Q: The target is a Roadblock/LAMTOR2 domain-containing protein from a Thorarchaeota archaeon: MPFDDIDEFEKEFSEGKLKIRIVELENGLLILLSDSEKYRMGHSAAAIPPSHTRPQPTSTGLFSTGPDSVLVRTLAERVADITKQMVMIVAGVQDLNPNTMIELMQLLKNHFVQ

The starting design is a 65-residue minibinder: SLEIEVAKYALKSLQNPGIDPLDARAVGEYYSPSLGYVSFDGMSDKEIIDLAIEVVKKILKKLEQ

A model of the two together, with the target as the first chain:
Amino acid sequence: MPFDDIDEFEKEFSEGKLKIRIVELENGLLILLSDSEKYRMGHSAAAIPPSHTRPQPTSTGLFSTGPDSVLVRTLAERVADITKQMVMIVAGVQDLNPNTMIELMQLLKNHFVQ
Amino acid sequence: SLEIEVAKYALKSLQNPGIDPLDARAVGEYYSPSLGYVSFDGMSDKEIIDLAIEVVKKILKKLEQ
């Protein structure tokens, strides 16, 4: 059987092609992004969904801080909010920018809502 | 330049009627550190989008000098 807990696809974005792998874990999602043939470590973020004792999602970034981390943290927080699961995103992408973040968010929303 | 083209596309995205306010906030927060203190806290959805647009327009003006 194919891997039921792994979805892979590629998508042409305004700034180039990205590979996306979504791994379902028992208690969350691991999302890998790559702008090359192989997945690699890079700007990463983990997020937890909101609860009624903590109504805002929270996140932390790994391997970067400042403006570069806000995009990956936003993606993780939004997916966690949509799916109600813990999310980790590993973005092995050299030039993640706001346009790619917006396009990727639309793609991920469509993926999880379908 | 690439920076200018990226910012122009970001501005276009912010101006689309369906822009998600949280995406707009992230774009604004990405660009705002080079403009000094900017806060999106306590704003309505419309105010968030309007401020993000203002931020990106200021960045474009700086980049195009």

Where does it sit?

A: On a largely helical face of the target, where Pro67, Leu71, Pro98 and Ile102 offer nonpolar surface alongside polar Asn99 and charged Arg78. The binder meets it mainly with its first two helices. All structures and outcomes here are computed predictions about that interface, not measurements.

Q: What would you expect the binder swaps Val6→Ile and Tyr30→Gln to do to binding?

A: Probably weaken it. In the starting baseline, helix 1's Val6 touches target Asn97, while helix 2's Tyr30 covers target Pro67, Val70, Leu71 and Pro98. The variant cannot be placed reliably. Losing the ring may matter, but neither swap is isolated.

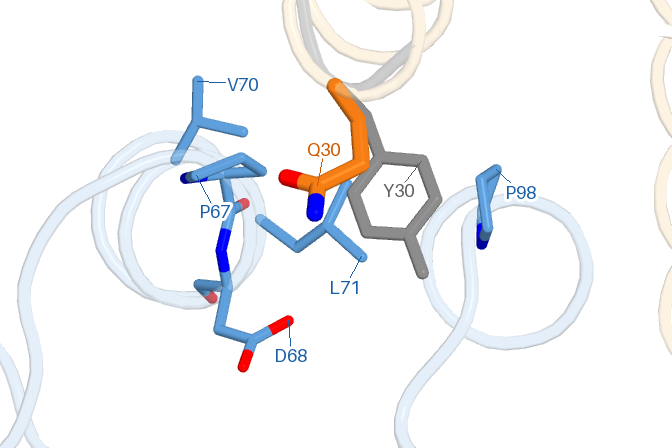
Tyr30→Gln on the earlier pose, near target Pro67, Leu71 and Pro98, with the old side chain gray, the new orange and target residues blue. In every panel, a dashed line is a polar contact in that particular model; the discussion ignores those that don't recur across predictions.

Q: Would Asp23→Met be a gain or a loss?

A: A predicted gain, and the new baseline. This helix 2 position trades a salt bridge with target Arg78 for contact with Met101, Ile102 and Met105, a nonpolar patch that plausibly suits flexible methionine. Binder Leu22 also reaches target Thr74.

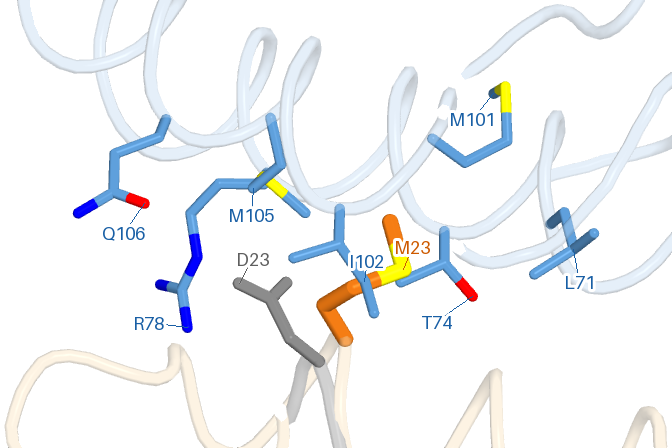
Asp23→Met near target Arg78, Met101, Ile102 and Met105.

Q: Do Tyr9→Lys and Leu22→Lys improve, impair or maintain binding?

A: They likely maintain it, so the baseline stays. On helix 1, Lys9 touches target Ser14 and Asn99 but lacks tyrosine's hydrogen bond to Glu103. Lys22 keeps target Arg78 and loses Thr74. Backbone hydrogen bonds to target Asn99 also disappear, so gains and losses may cancel.

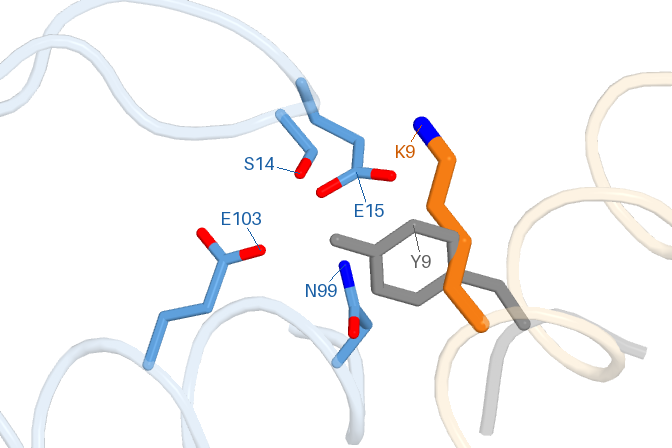
Tyr9→Lys near target Ser14, Asn99 and Glu103.

Q: Would Ser13→Leu with Met23→Val disrupt binding?

A: Yes, predicted binding weakens. Position 13, on helix 1, touches target Ile102 either way, while Val23 keeps target Met101 and Ile102 but misses Met105. Shorter reach could explain it, though leucine may contribute.

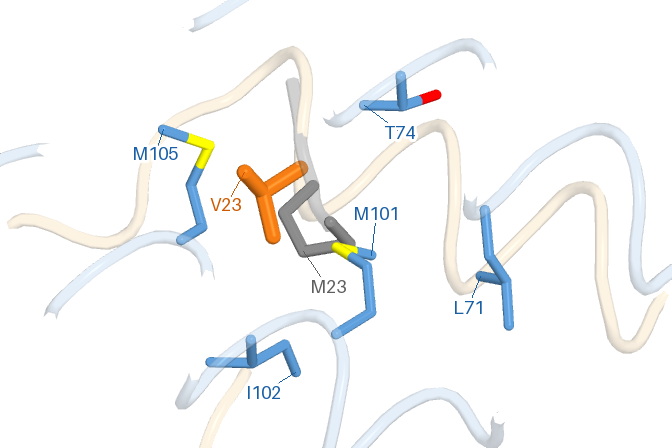
Met23→Val near target Met101, Ile102 and Met105.

Q: Do Tyr9→Phe and Asp20→Pro make a better binder?

A: No, a far worse one is predicted, with no dependable placement. Phenylalanine lacks the hydroxyl that bonds to target Glu103, and proline removes the loop charge that pairs with target Arg78 and Lys109. Either loss could matter.

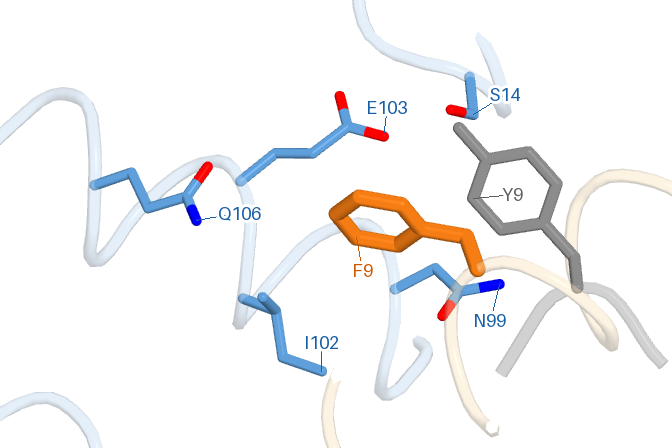
Tyr9→Phe near target Asn99 and Glu103.

Q: Do Ala10→Gly and Tyr31→Trp weaken or strengthen the grip?

A: They weaken it in the model. Gly10 retains the backbone hydrogen bond to target Asn99, and Trp31, like tyrosine, rests against target Pro98. The contacts don't explain the drop, although glycine might loosen helix 1.

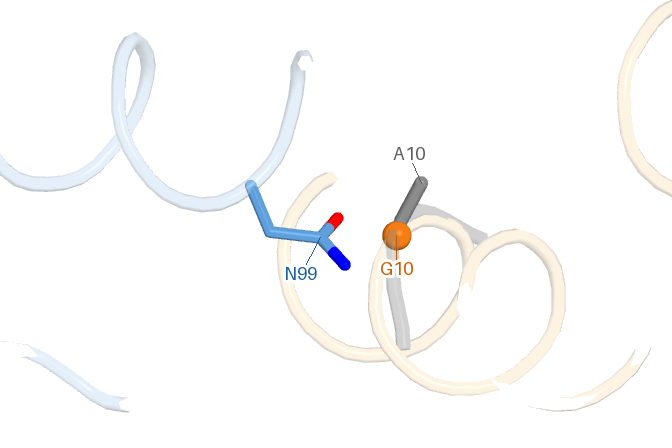
Ala10→Gly beside target Asn99.

Q: What should Val27→Ile with Tyr30→Leu do?

A: Probably weaken binding greatly. In the baseline, these helix 2 residues together cover target Pro67, Leu71, Pro98 and Ile102; the variant finds no convincing fit. Both replacements are nonpolar, suggesting that shape matters here too.

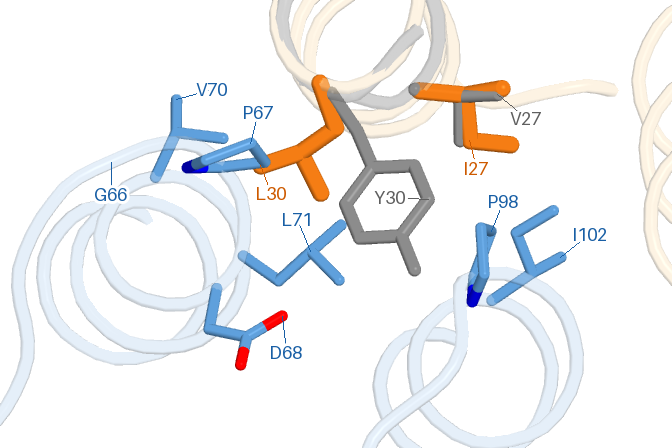
Val27→Ile and Tyr30→Leu on the earlier pose, near target Pro67, Leu71, Pro98 and Ile102.

Q: Is Ile19→Arg a gain or a loss?

A: A predicted loss. This loop isoleucine only grazes target Ile102, and arginine finds no lasting partner. Binder Val6 gains packing against target Asn99 but loses its backbone hydrogen bond there, so the effect may be indirect.

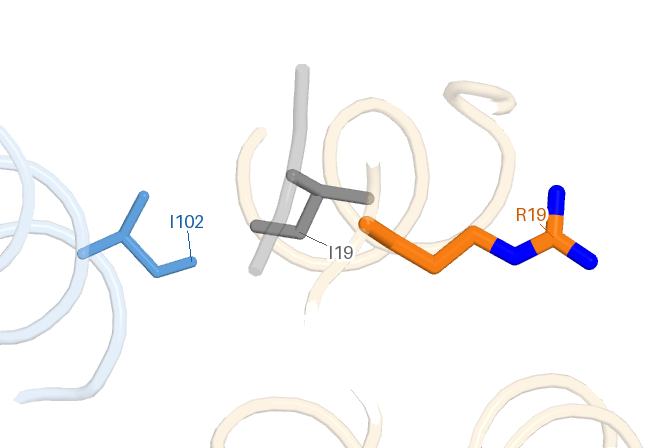
Ile19→Arg near target Ile102.

Q: What is your estimate for Tyr31→Asn?

A: It likely impairs binding severely, leaving the bound arrangement uncertain. Tyrosine on helix 2 lies against target Pro98. Aromatic rings pack well on proline, and small, polar asparagine probably cannot replace that surface.

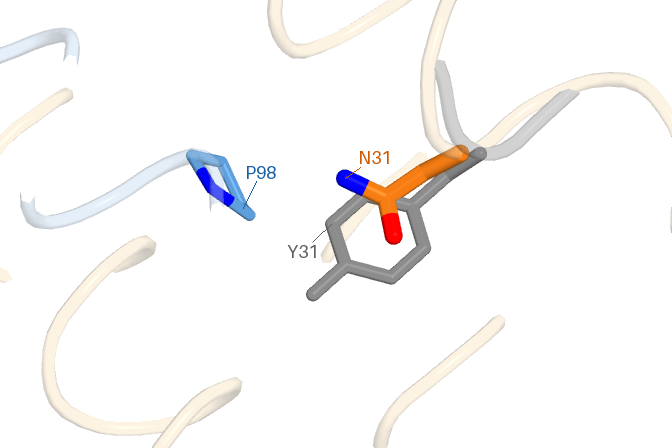
Tyr31→Asn beside target Pro98.

Q: Would Ser13→Phe with Tyr30→Met disrupt binding?

A: Yes, heavily, by prediction. Baseline Ser13 touches target Ile102 and Tyr30 spans target Pro67, Leu71 and Pro98, but no trustworthy complex emerges after the swaps. Crowding at 13 and losing the ring at 30 are both possible causes.

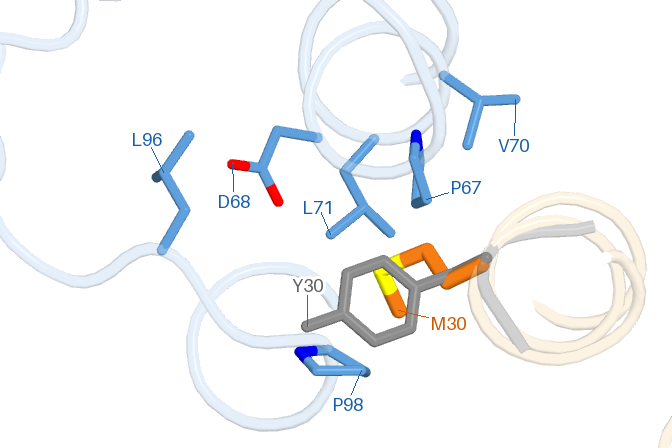
Tyr30→Met on the earlier pose, near target Pro67, Leu71 and Pro98.

Q: Does Ala26→Val make a better binder?

A: No, a much worse one in the model, without a reliable pose. Alanine on helix 2 sits against target Thr74, where there may be no room for a branched side chain.

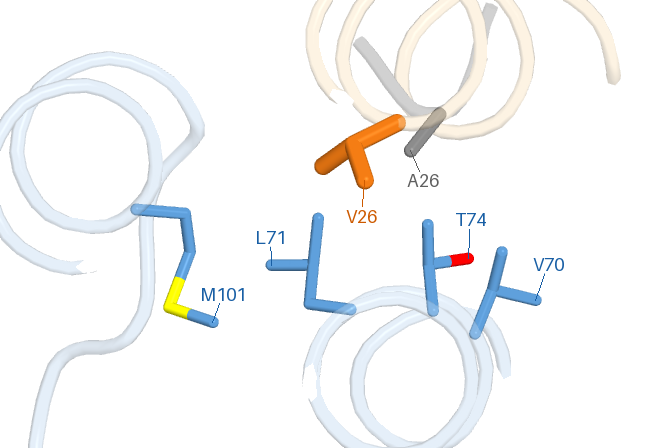
Ala26→Val near target Leu71, Thr74 and Met101.

Q: Do Tyr9→Lys and Met23→Asp weaken or strengthen the grip?

A: They greatly strengthen the predicted grip, and both enter the baseline. Lys9 keeps target Asn99, hydrogen-bonds to Ser14 and replaces tyrosine's hydrogen bond to Glu103 with a salt bridge. Asp23 gives up target Met101 and Met105, keeps Ile102 and regains its bridge to Arg78.

Only Lys9 now differs from the start, which points to lysine. Its benefit seems to depend on context, since the round combining it with Lys22 and Met23 shows neither the Glu103 bridge nor a gain.

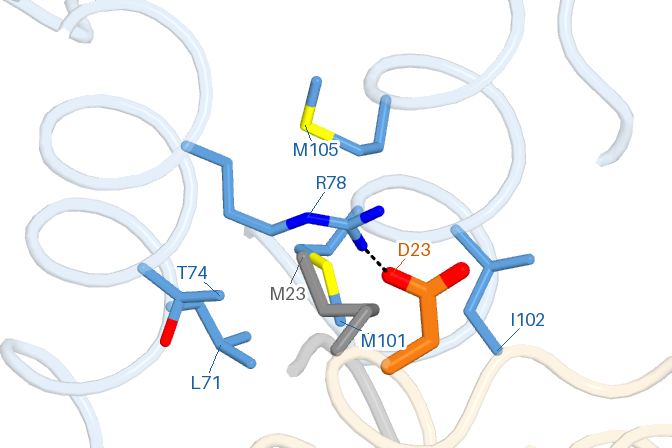
Met23→Asp near target Arg78, Met101, Ile102 and Met105.

Q: What would you expect from Val38→Glu and Asp45→Ala?

A: Probably no real change, so the baseline stands. Position 38 is in a loop and 45 in helix 3, and neither holds contact with the target before or after.

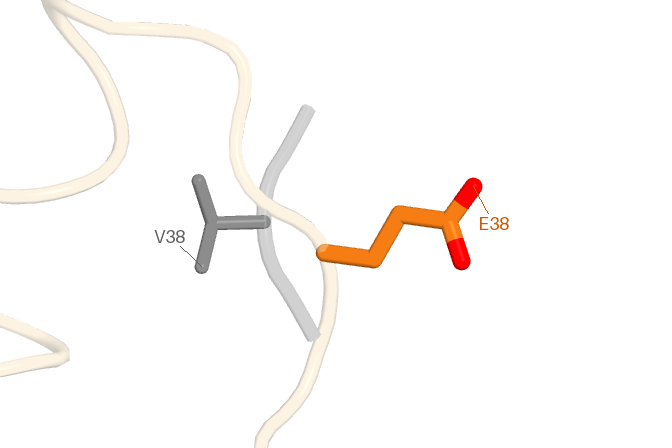
Val38→Glu, with no target residue close enough to draw.

Q: Would Ala10→Met be a gain or a loss?

A: A large predicted loss, with no credible placement. Alanine sits close enough for a backbone hydrogen bond to target Asn99, and a long side chain may prevent that approach.

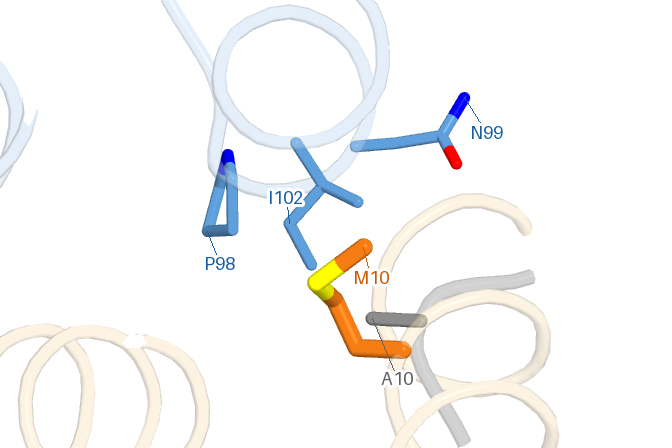
Ala10→Met near target Pro98, Asn99 and Ile102.

Q: Does Val6→Ser improve, impair or maintain binding?

A: It likely impairs it. Serine adds a hydrogen bond to target Asn99 but loses valine's packing against Asn97. Binder Asp20 also loses target Lys109, and binder Asp23 loses target Ile102. The added bond apparently cannot compensate.

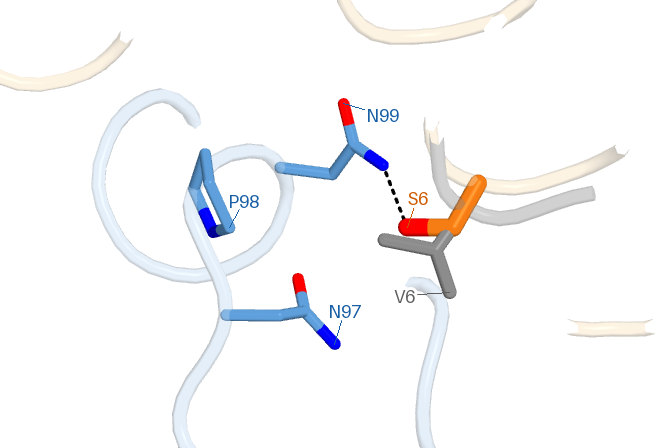
Val6→Ser near target Asn97 and Asn99.

Q: Would Lys9→Leu with Gly28→Ala disrupt binding?

A: Yes, modelled binding falls sharply. Leucine still touches target Asn99 but cannot make lysine's bonds to Ser14 and Glu103, and the backbone hydrogen bonds to Asn99 vanish. Position 28, on helix 2, has no steady target contact either way, making leucine the likelier but unproven cause.

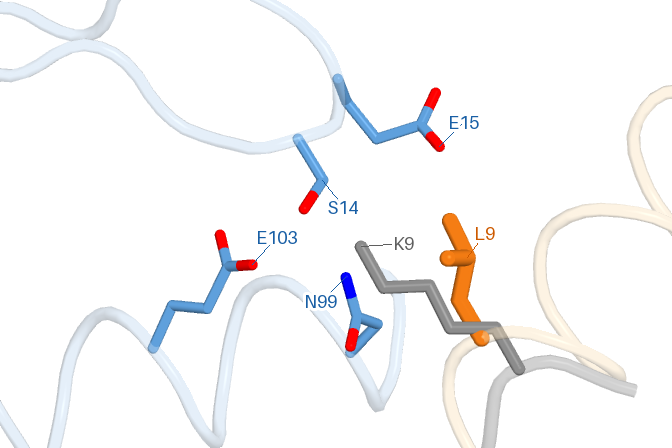
Lys9→Leu near target Ser14, Asn99 and Glu103.

Q: Do Val6→Arg and Leu22→Arg make a better binder?

A: Yes, a far better one is predicted, and it becomes the baseline. Arg6 keeps valine's contacts and adds salt bridges to target Glu15 and Asp95. Arg22 still lies against target Arg78, despite their like charges, and bridges to Asp81. Long, positive side chains seem suited to reaching these acids, though this round cannot divide the credit.

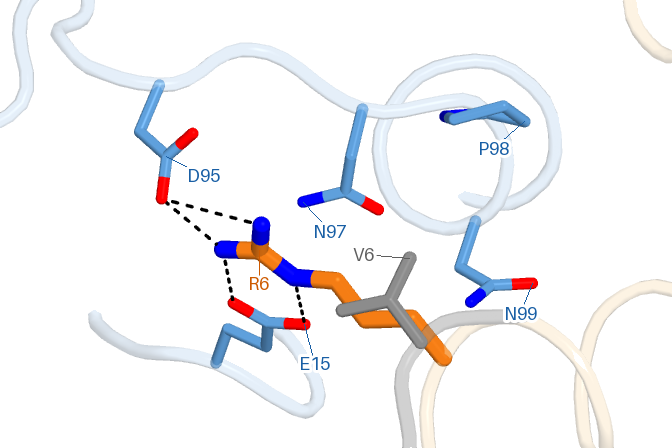
Val6→Arg near target Glu15, Asp95, Asn97 and Asn99.

Q: Do Arg6→Asn and Arg22→Ala weaken or strengthen the grip?

A: They are expected to weaken it greatly. Asn6 keeps only the backbone hydrogen bond to target Asn99, and Ala22 touches target Arg78 without reaching Asp81. Losing the arginines' salt bridges probably outweighs any relief from repulsion.

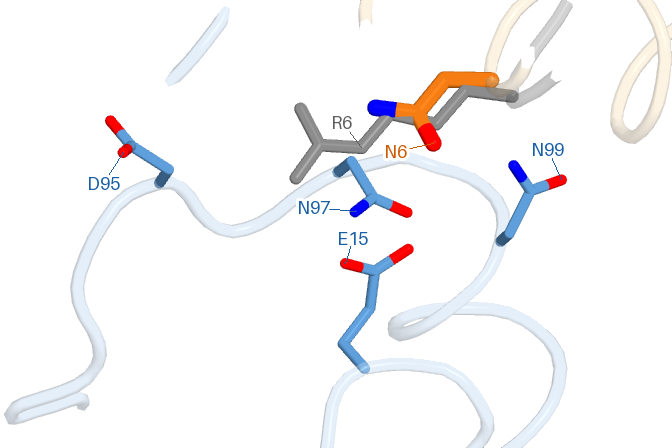
Arg6→Asn near target Glu15, Asp95 and Asn99.

Q: What would Arg6→Val do on its own?

A: Probably weaken binding. Valine touches target Glu15 and Asn97 but forms no salt bridges. Backbone hydrogen bonds to target Asn99 disappear, and binder Lys9 shifts from target Ser14 and Glu103 to Glu15. With Arg22 unchanged, this supports a contribution from Arg6 itself.

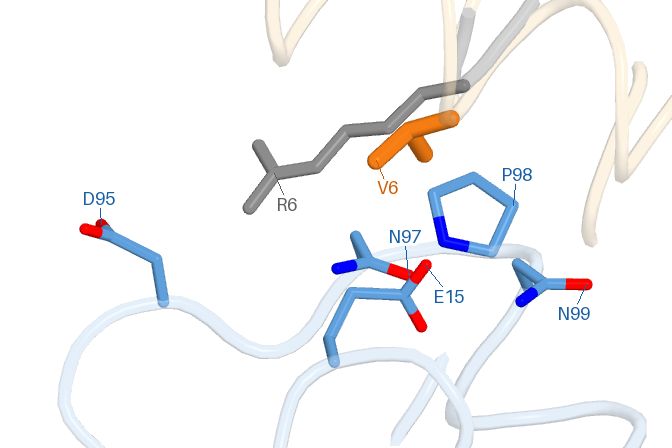
Arg6→Val near target Glu15, Asp95 and Asn97.

Q: Which design ranks best overall?

A: The one carrying Val6→Arg, Tyr9→Lys and Leu22→Arg, with a confidently modelled interface and far better predicted binding than the start: SLEIERAKKALKSLQNPGIDPRDARAVGEYYSPSLGYVSFDGMSDKEIIDLAIEVVKKILKKLEQ

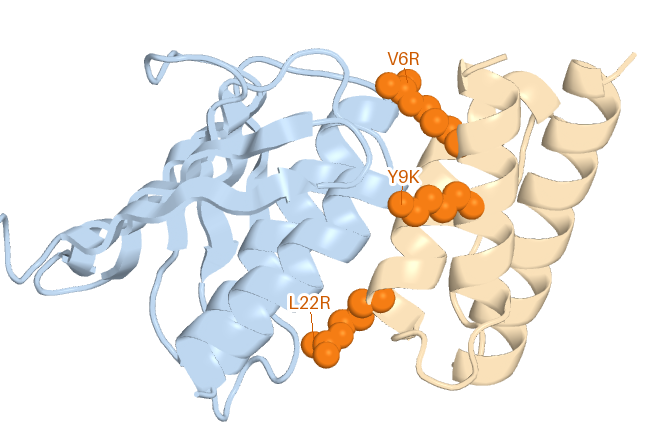
The final complex, with the target pale blue, the binder pale orange and binder Arg6, Lys9 and Arg22 as orange spheres.

Q: What does this target want from a binder?

A: The predictions favor complementary charges around a snug nonpolar patch. On the binder, that means Arg6 for target Glu15 and Asp95, Lys9 for target Glu103, and possibly Arg22 for target Asp81. Binder Asp20 and Asp23 pair with target Arg78, although methionine at 23 ranks higher in the starting background. Binder Val27, Tyr30 and Tyr31 cover the surface around target Pro98, while Ala10 and Ala26 appear to allow a close approach.

They disfavor extra bulk at binder positions 10 and 26, short polar side chains at 6 and 31, and arginine at 19. Tyr30 also looks worth keeping, though every replacement for it comes paired with another swap.